The surface this nanobody covered on its target, a DUF2383 domain-containing protein from Pseudoalteromonas, was mostly helical. It comprised the start of one helix with the loop leading into it, and a stretch of the C-terminal helix.

Target sequence: MQRSEKITDIIKVLKGGIDFYSDAKDNIDSNDVRTVFQNMIDEKHKAVTDLQPFAIEEQGEIETGSDTLVDVRKTYTKVMSAIKSNEEHTYIKHLEEVEDKVLEEFDDALEESQPPQCAQVLSQLRERMQICHDKMKALQEATS

Starting nanobody (VHH): EVQLVESGGGLVQAGGSLRLSCVASGITVSNAPLAWYRQPPGNERDWVATILDRGIHYADSVKGRFTVSRDNAKNTLYLQMNSLEPEDTATYYCWDIPNNIWGQGTLVTVSS

Predicted starting complex, target first:
């Protein structure tokens, strides 16, 4: 039987993104930017929920971890430092780069031989994450 | 639910002016992050302006010629376009960023 692959990697990146947007949202003054960040959080929560059945197929249990990689933690520090310094362009840019990484993880998983149901869910979620990326790109354009 | 309706497009001579409207329902334009985009014939959508609670930000290609304003009483976002050039020919859209709702667009044609 074909097993799903790289699903836990996607979930970790999504949960890392949820943490970044949650902390950023709590520390910025713009209601409009907070509204966009809340939407990012909501979309990533939905994606994590939809992916957990395939994480169970991949590793035997749901994936609860976010991300432990050093570059992810460095990105978090850069975002929060830019927020504290009121450097809107900088923190928006780093968050838009998080969206690029999310899309890369989906694309990597879609290159694998996945079960048909998993591939379908991955493709649908990839389209939703593209919209998330486009929203952050719109914010980045406004700040450049 | 949320709906955006653009209007005010048409044919105008180079150097002319046009004002576009985006009438919103289901959101309040003063409380929503919105954007204007345009799609030239045969091309992808290009960013025109983003409207945030901190201010309005314009693409370099339209700065000084285009101005966004709000009419809160009519729940309408306006795009005033002055000194139009043939390169401004496009279908113009407003976008409700958080909800990912686009209007149907209004065509602007600038003739030389």
């Amino acid at each position: 039987m074909q097993r799903s692959e790289k699903i836990t990697d996607i979930i970790k990146v999504l949960k890392g993104g949820i943490d970044f947007y949650s902390d950023a949202k709590d520390n910025i003054d713009s209601n409009d930017v907070r509204t966009v960040f809340q939407n990012m959080i909501d979309e990533k929560h939905k994606a994590v929920t939809d992916l957990q059945p395939f994480a169970i197929e991949e590793q035997g249990e749901i994936e609860t971890g976010s991300d432990t990689l050093v570059d992810v933690r460095k990105t978090y520090t850069k975002v929060m430092s830019a927020i504290k310094s009121n450097e809107e362009h900088t923190y928006i840019k780093h968050l838009e780069e998080v969206e690029d990484k999310v899309l890369e993880e989906f694309d990597d998983a879609l290159e694998e031989s996945q079960p048909p149901q998993c591939a379908q869910v991955l493709s649908q979620l990839r389209e939703r994450m593209q919209i998330c990326h486009d929203k952050m790109k719109a914010l980045q354009e406004a700040t450049s | 639910e949320v709906q955006l309706v653009e209007s005010g497009g048409g044919l105008v001579q180079a150097g002319g002016s046009l004002r576009l409207s985006c009438v919103a329902s289901g959101i309040t334009v003063s409380n929503a992050p919105l954007a204007w985009y345009r799609q030239p014939p045969g091309n992808e959508r290009d960013w025109v302006a983003t409207i945030l609670d901190r201010g309005i930000h314009y693409a370099d290609s339209v700065k000084g010629r285009f101005t966004v304003s709000r009419d809160n009483a009519k729940n309408t976002l306006y795009l005033q376009m002055n000194s139009l050039e043939p390169e401004d020919t496009a279908t113009y859209y407003c976008w409700d960023i958080p909800n990912n709702i686009w209007g149907q667009g209004t065509l602007v044609t600038v003739s030389s």

Numbering runs sequentially along each chain, without an antibody scheme. Every structure and effect described here came from computational prediction, not measurement.

In the starting model, the binder's CDR1 and CDR2 met target residues S30 to D32, with CDR2 also reaching E88 and A142. CDR3 lay across the target's T35 and the run from I131 to A138, and the binder's framework residue W47 rested against E141 and A142. Each step was compared with the baseline, the best design up to that point.

## Step 1: D53→N

One would expect the D53→N variant, altered in CDR2, to bind far more weakly than the starting design. The binder's D53 had hydrogen-bonded to the target's S30 and to the backbone of N31 and D32, while its own backbone made another bond to D32. Asparagine removed a like-charge pairing with D32, yet the complex could no longer be modelled reliably. A carboxylate suits the exposed backbone NH groups at the start of a helix, and an amide probably could not stand in for it.

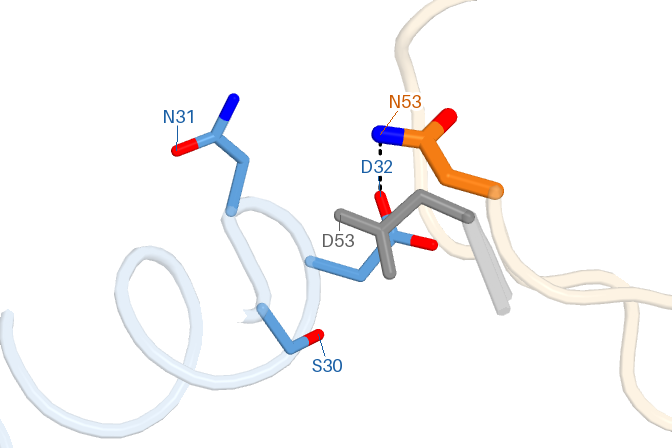
D53→N beside target residues S30, N31 and D32, with the old side chain gray, the new one orange and the target's residues blue. Here and below, any dashes link polar atoms that lie close in one sampled model; the text follows the consensus of the predictions, so the two can differ.

## Step 2: I51→Q

I51→Q, also in CDR2, looked like an improvement in the prediction and became the baseline. Isoleucine and glutamine both only grazed the target's D32, and elsewhere the binder's P98 lost a backbone hydrogen bond to the target's N39. The contacts did not explain the gain.

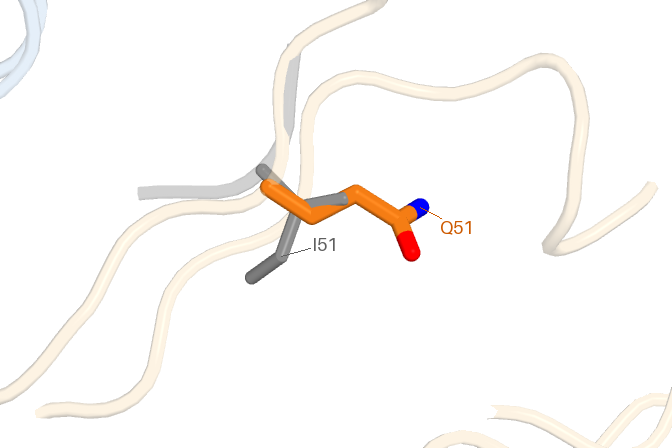
I51→Q, with no target residue near enough to be drawn.

## Step 3: D53→Y

Modelled binding deteriorated sharply after D53→Y in CDR2, and the substitution was dropped. Aspartate's hydrogen bonds around the target's S30, N31 and D32 gave way to a model with no trustworthy placement of the binder. Tyrosine is much bulkier than asparagine, but both lack the carboxylate, which I took to be the likelier common cause.

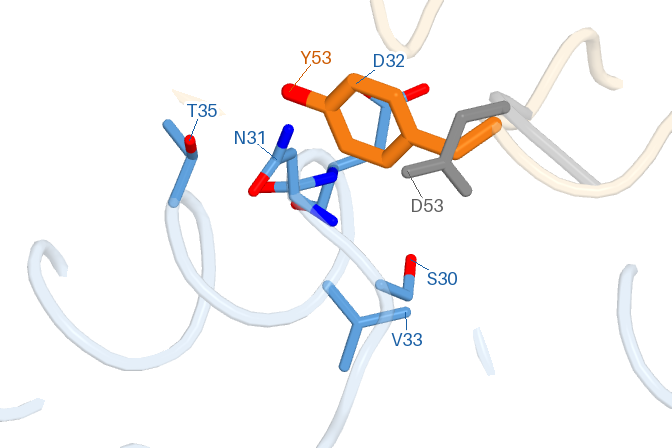
D53→Y laid onto the earlier design's pose, with target residues S30, N31, D32, V33 and T35.

## Step 4: P98→I

With P98→I in CDR3, the binder was predicted to bind better, and the substitution was carried forward. Proline had leaned on the target's T35 and made a backbone hydrogen bond to K135. Isoleucine kept both and also reached V36. A branched aliphatic side chain plausibly suited this small nonpolar patch, although releasing proline's backbone constraint could also have mattered.

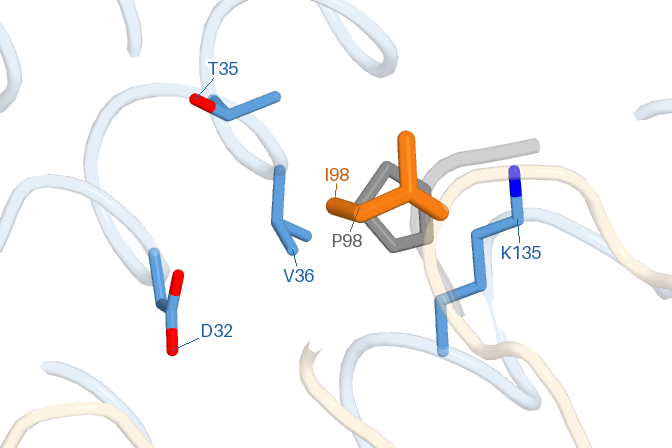
P98→I with target residues D32, T35, V36 and K135.

## Step 5: P33→L

P33→L, in CDR1, was predicted to leave affinity about unchanged, so the baseline stood. Leucine rested against the target's D32 just as proline had. The extra hydrocarbon found no new partner and had little to offer an acidic side chain.

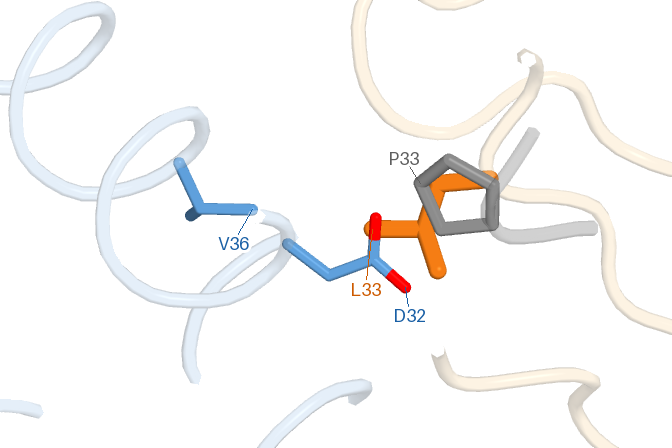
P33→L with target residues D32 and V36.

## Step 6: T50→S/N100→D

One would expect T50→S/N100→D, spanning CDR2 and CDR3, to bind much more weakly than the baseline, and neither substitution was kept. The binder's T50 had sat against the target's A142, which serine, a methyl group shorter, only brushed. Aspartate at 100 retained asparagine's contact with the target's I131 but put a charge beside that hydrophobic residue. Either change could have been costly, and the pair did not separate them.

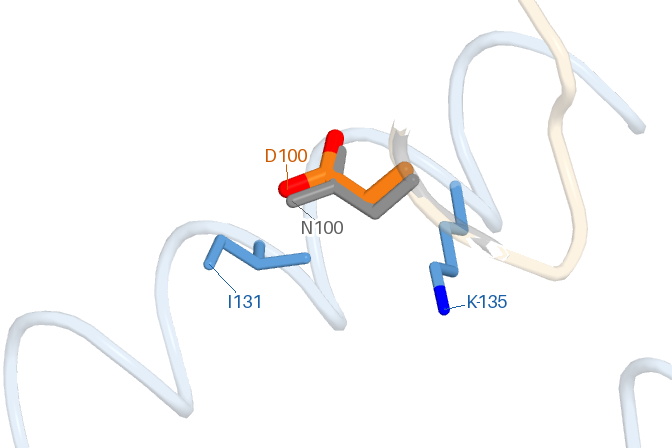
N100→D, one of the two substitutions, with target residues I131 and K135.

## Step 7: N100→S

N100→S in CDR3 looked like a step backward in the model and was set aside. Asparagine had lain against the target's I131, whereas the shorter serine made only glancing contact with I131 and K135. The position seemed to need enough reach to cover I131. Aspartate had that reach, so this could not account for the previous result.

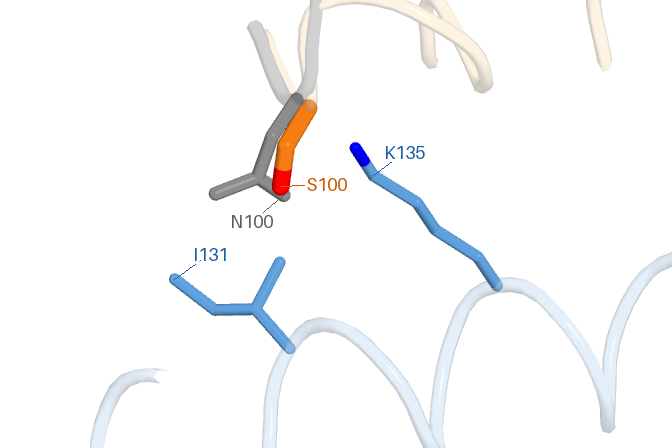
N100→S with target residues I131 and K135.

## Step 8: L52→K

Predicted binding fell steeply after L52→K in CDR2, so leucine stayed. Lysine preserved leucine's contact with the target's A142 and added a salt bridge to E88, while the binder's I98 lost touch with the target's V36. An exposed ion pair often repays little of the cost of desolvating its charges. I suspect that it was a poor exchange for leucine's nonpolar bulk, and that the binder shifted slightly.

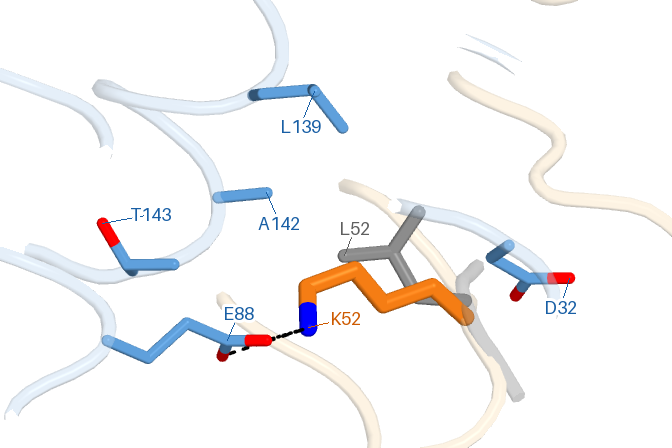
L52→K with target residues D32, E88, L139, A142 and T143.

## Step 9: I98→M

With I98→M in CDR3, the binder was expected to hold the target less well, and isoleucine was retained. Methionine kept the contacts with the target's T35 and V36 and the backbone bond to K135, and extended to N39 as well. Touching more of the target did not help. A flexible, unbranched chain may have cost more to order than the compact isoleucine.

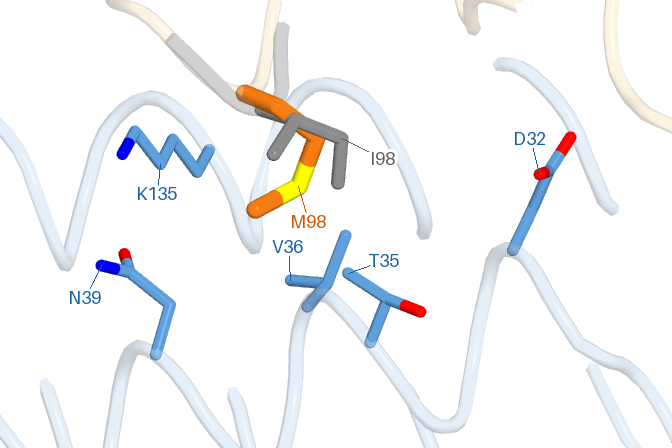
I98→M with target residues D32, T35, V36, N39 and K135.

## Step 10: R54→G

R54→G, in CDR2, was predicted to enhance affinity and joined the baseline. Arginine had formed a salt bridge with the target's E88, and glycine made no persistent contact at all. The binder's L52 gained a contact with the target's D32, while its D53 now lay near the like-charged E88. Glycine may have let the loop settle more comfortably. As in step 8, a salt bridge to E88 was no guide to the outcome.

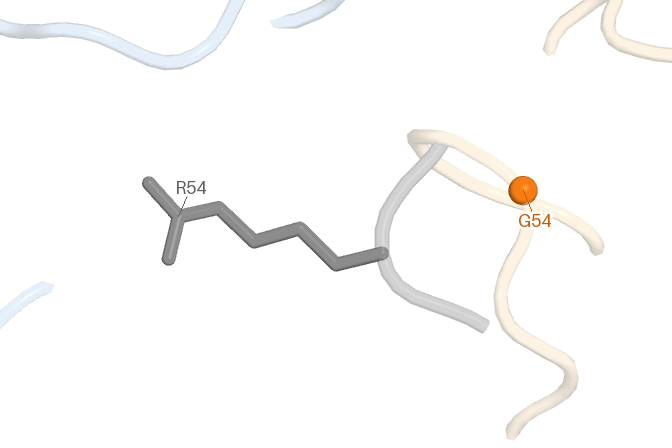
R54→G, with the old binder laid onto the new pose and no target residue close enough to be drawn.

## Step 11: P33→L

One would expect P33→L, this time on the baseline carrying G54, to bind about as tightly as that baseline, and it was not adopted. The CDR1 contact with the target's D32 again survived, while the binder's L52 lost a contact with the target's L139. Neither difference seemed to count for much.

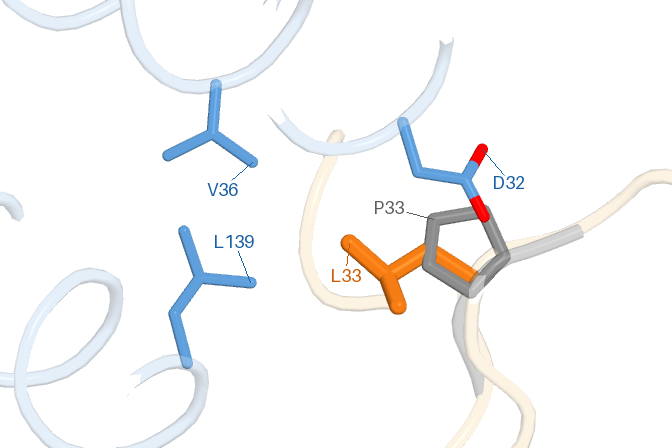
P33→L with target residues D32, V36 and L139.

## Step 12: I97→W

I97→W in CDR3 looked like a major setback in the prediction and was discarded. Isoleucine had nestled against the target's K135, whose long aliphatic stem can serve as a hydrophobic surface. With tryptophan, no dependable binding arrangement emerged. The indole was probably too large for the space beside that helix.

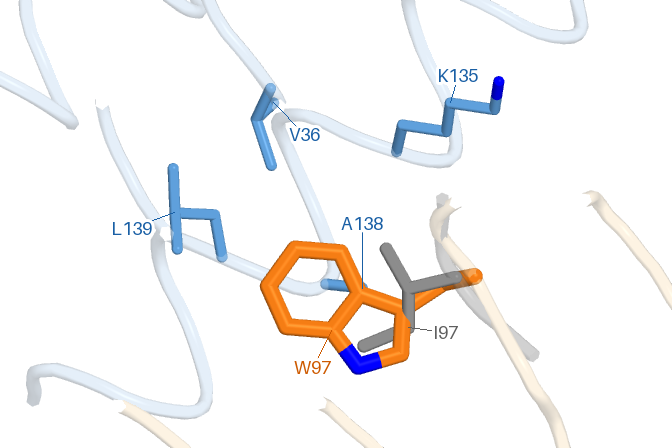
I97→W with target residues V36, K135, A138 and L139.

## Step 13: P33→L/G55→S

Computed binding improved after P33→L/G55→S, in CDR1 and CDR2, and both substitutions entered the baseline. Leucine kept proline's contact with the target's D32, and the binder's L52 again lost the target's L139. Neither glycine nor serine at 55 engaged the target consistently. Because P33→L alone had been neutral on this same baseline, the gain pointed to G55→S, by itself or together with leucine. The contacts offered no explanation, though serine might have steadied a loop containing two consecutive glycines.

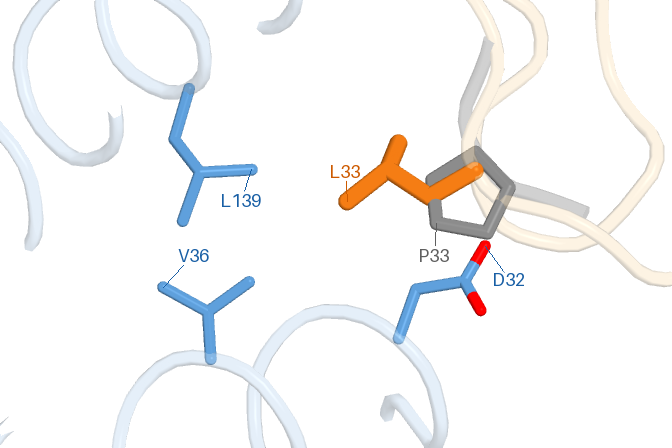
P33→L, one of the two substitutions, with target residues D32, V36 and L139.

## Step 14: I98→V

With I98→V in CDR3, the binder was predicted to bind about equally well, and isoleucine remained. Valine held on to the target's T35 and the backbone bond to K135 but fell short of V36. That argued against V36 as the main source of the gain in step 4. Valine and isoleucine share β-branching, which proline and methionine lack, so shape near the backbone seemed the better explanation.

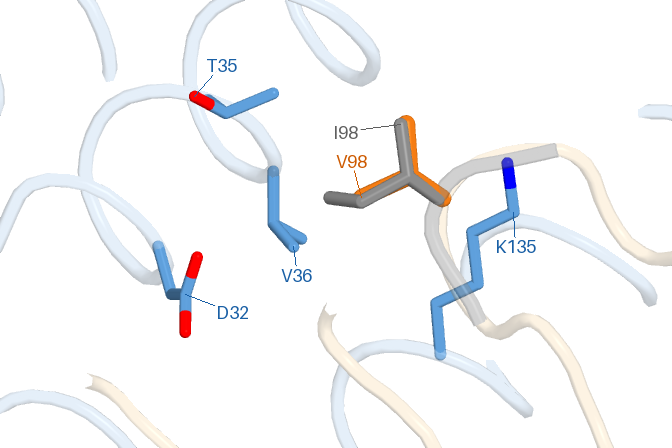
I98→V with target residues D32, T35, V36 and K135.

## Step 15: L33→H/I98→Y

L33→H/I98→Y, in CDR1 and CDR3, was predicted to reduce affinity greatly and was not kept. The two aliphatic residues had covered the target's D32, T35 and V36, with the backbone at 98 bonded to K135. With rings at both positions, the binder could not be placed with any certainty. Crowding was a reasonable guess, but neither substitution was tested alone.

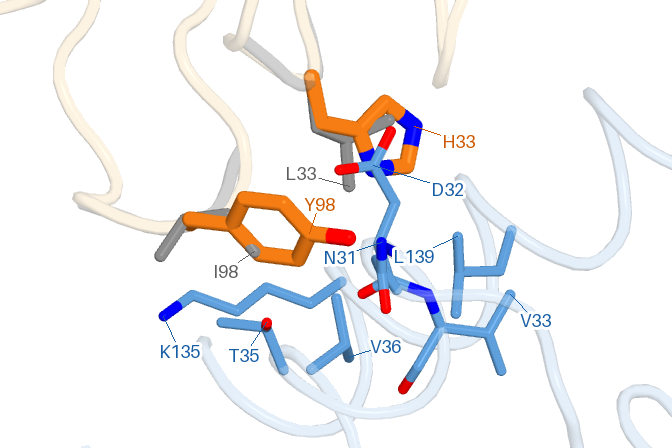
L33→H/I98→Y laid onto the earlier design's pose, with target residues N31, D32, V33, T35, V36, K135 and L139.

## The resulting design

The best design overall came from step 13 and carried P33→L/I51→Q/R54→G/G55→S/P98→I. It was predicted to bind far better than the start, with a confidently modelled interface.

Final sequence: EVQLVESGGGLVQAGGSLRLSCVASGITVSNALLAWYRQPPGNERDWVATQLDGSIHYADSVKGRFTVSRDNAKNTLYLQMNSLEPEDTATYYCWDIINNIWGQGTLVTVSS

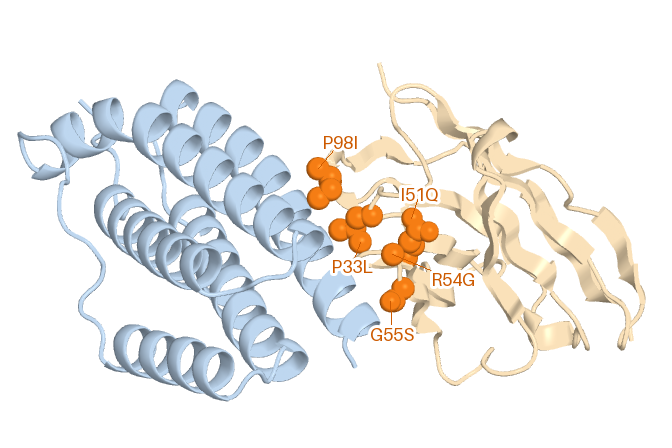
The whole final complex, with the target pale blue, the binder pale orange and the side chains that differ from the start as orange spheres.

## What this target wants

Above all, the predictions favored aspartate at binder position 53, hydrogen-bonded to the target's S30 and the backbone of N31 and D32, despite the acidic neighbors. In CDR3 they favored isoleucine at 97 against K135, a β-branched aliphatic residue at 98 against T35, and asparagine at 100 against I131. Leucine was preferred to lysine at 52, while position 33 accepted proline or leucine. Q51, G54 and S55 were favored with little or no target contact, perhaps through loop conformation.

Along the target's C-terminal helix, the binder's W95 covered D134, K135 and A138. Its W47, T50 and H57 gathered around A142, and Y37 hydrogen-bonded to E141. None of these binder residues was varied alone, so their importance was inferred from the model's contacts.

The predictions argued against replacing D53, putting tryptophan at 97 or methionine at 98, shortening N100, and adding positive charge merely to reach the target's E88. They also disfavored T50→S/N100→D and L33→H/I98→Y as pairs.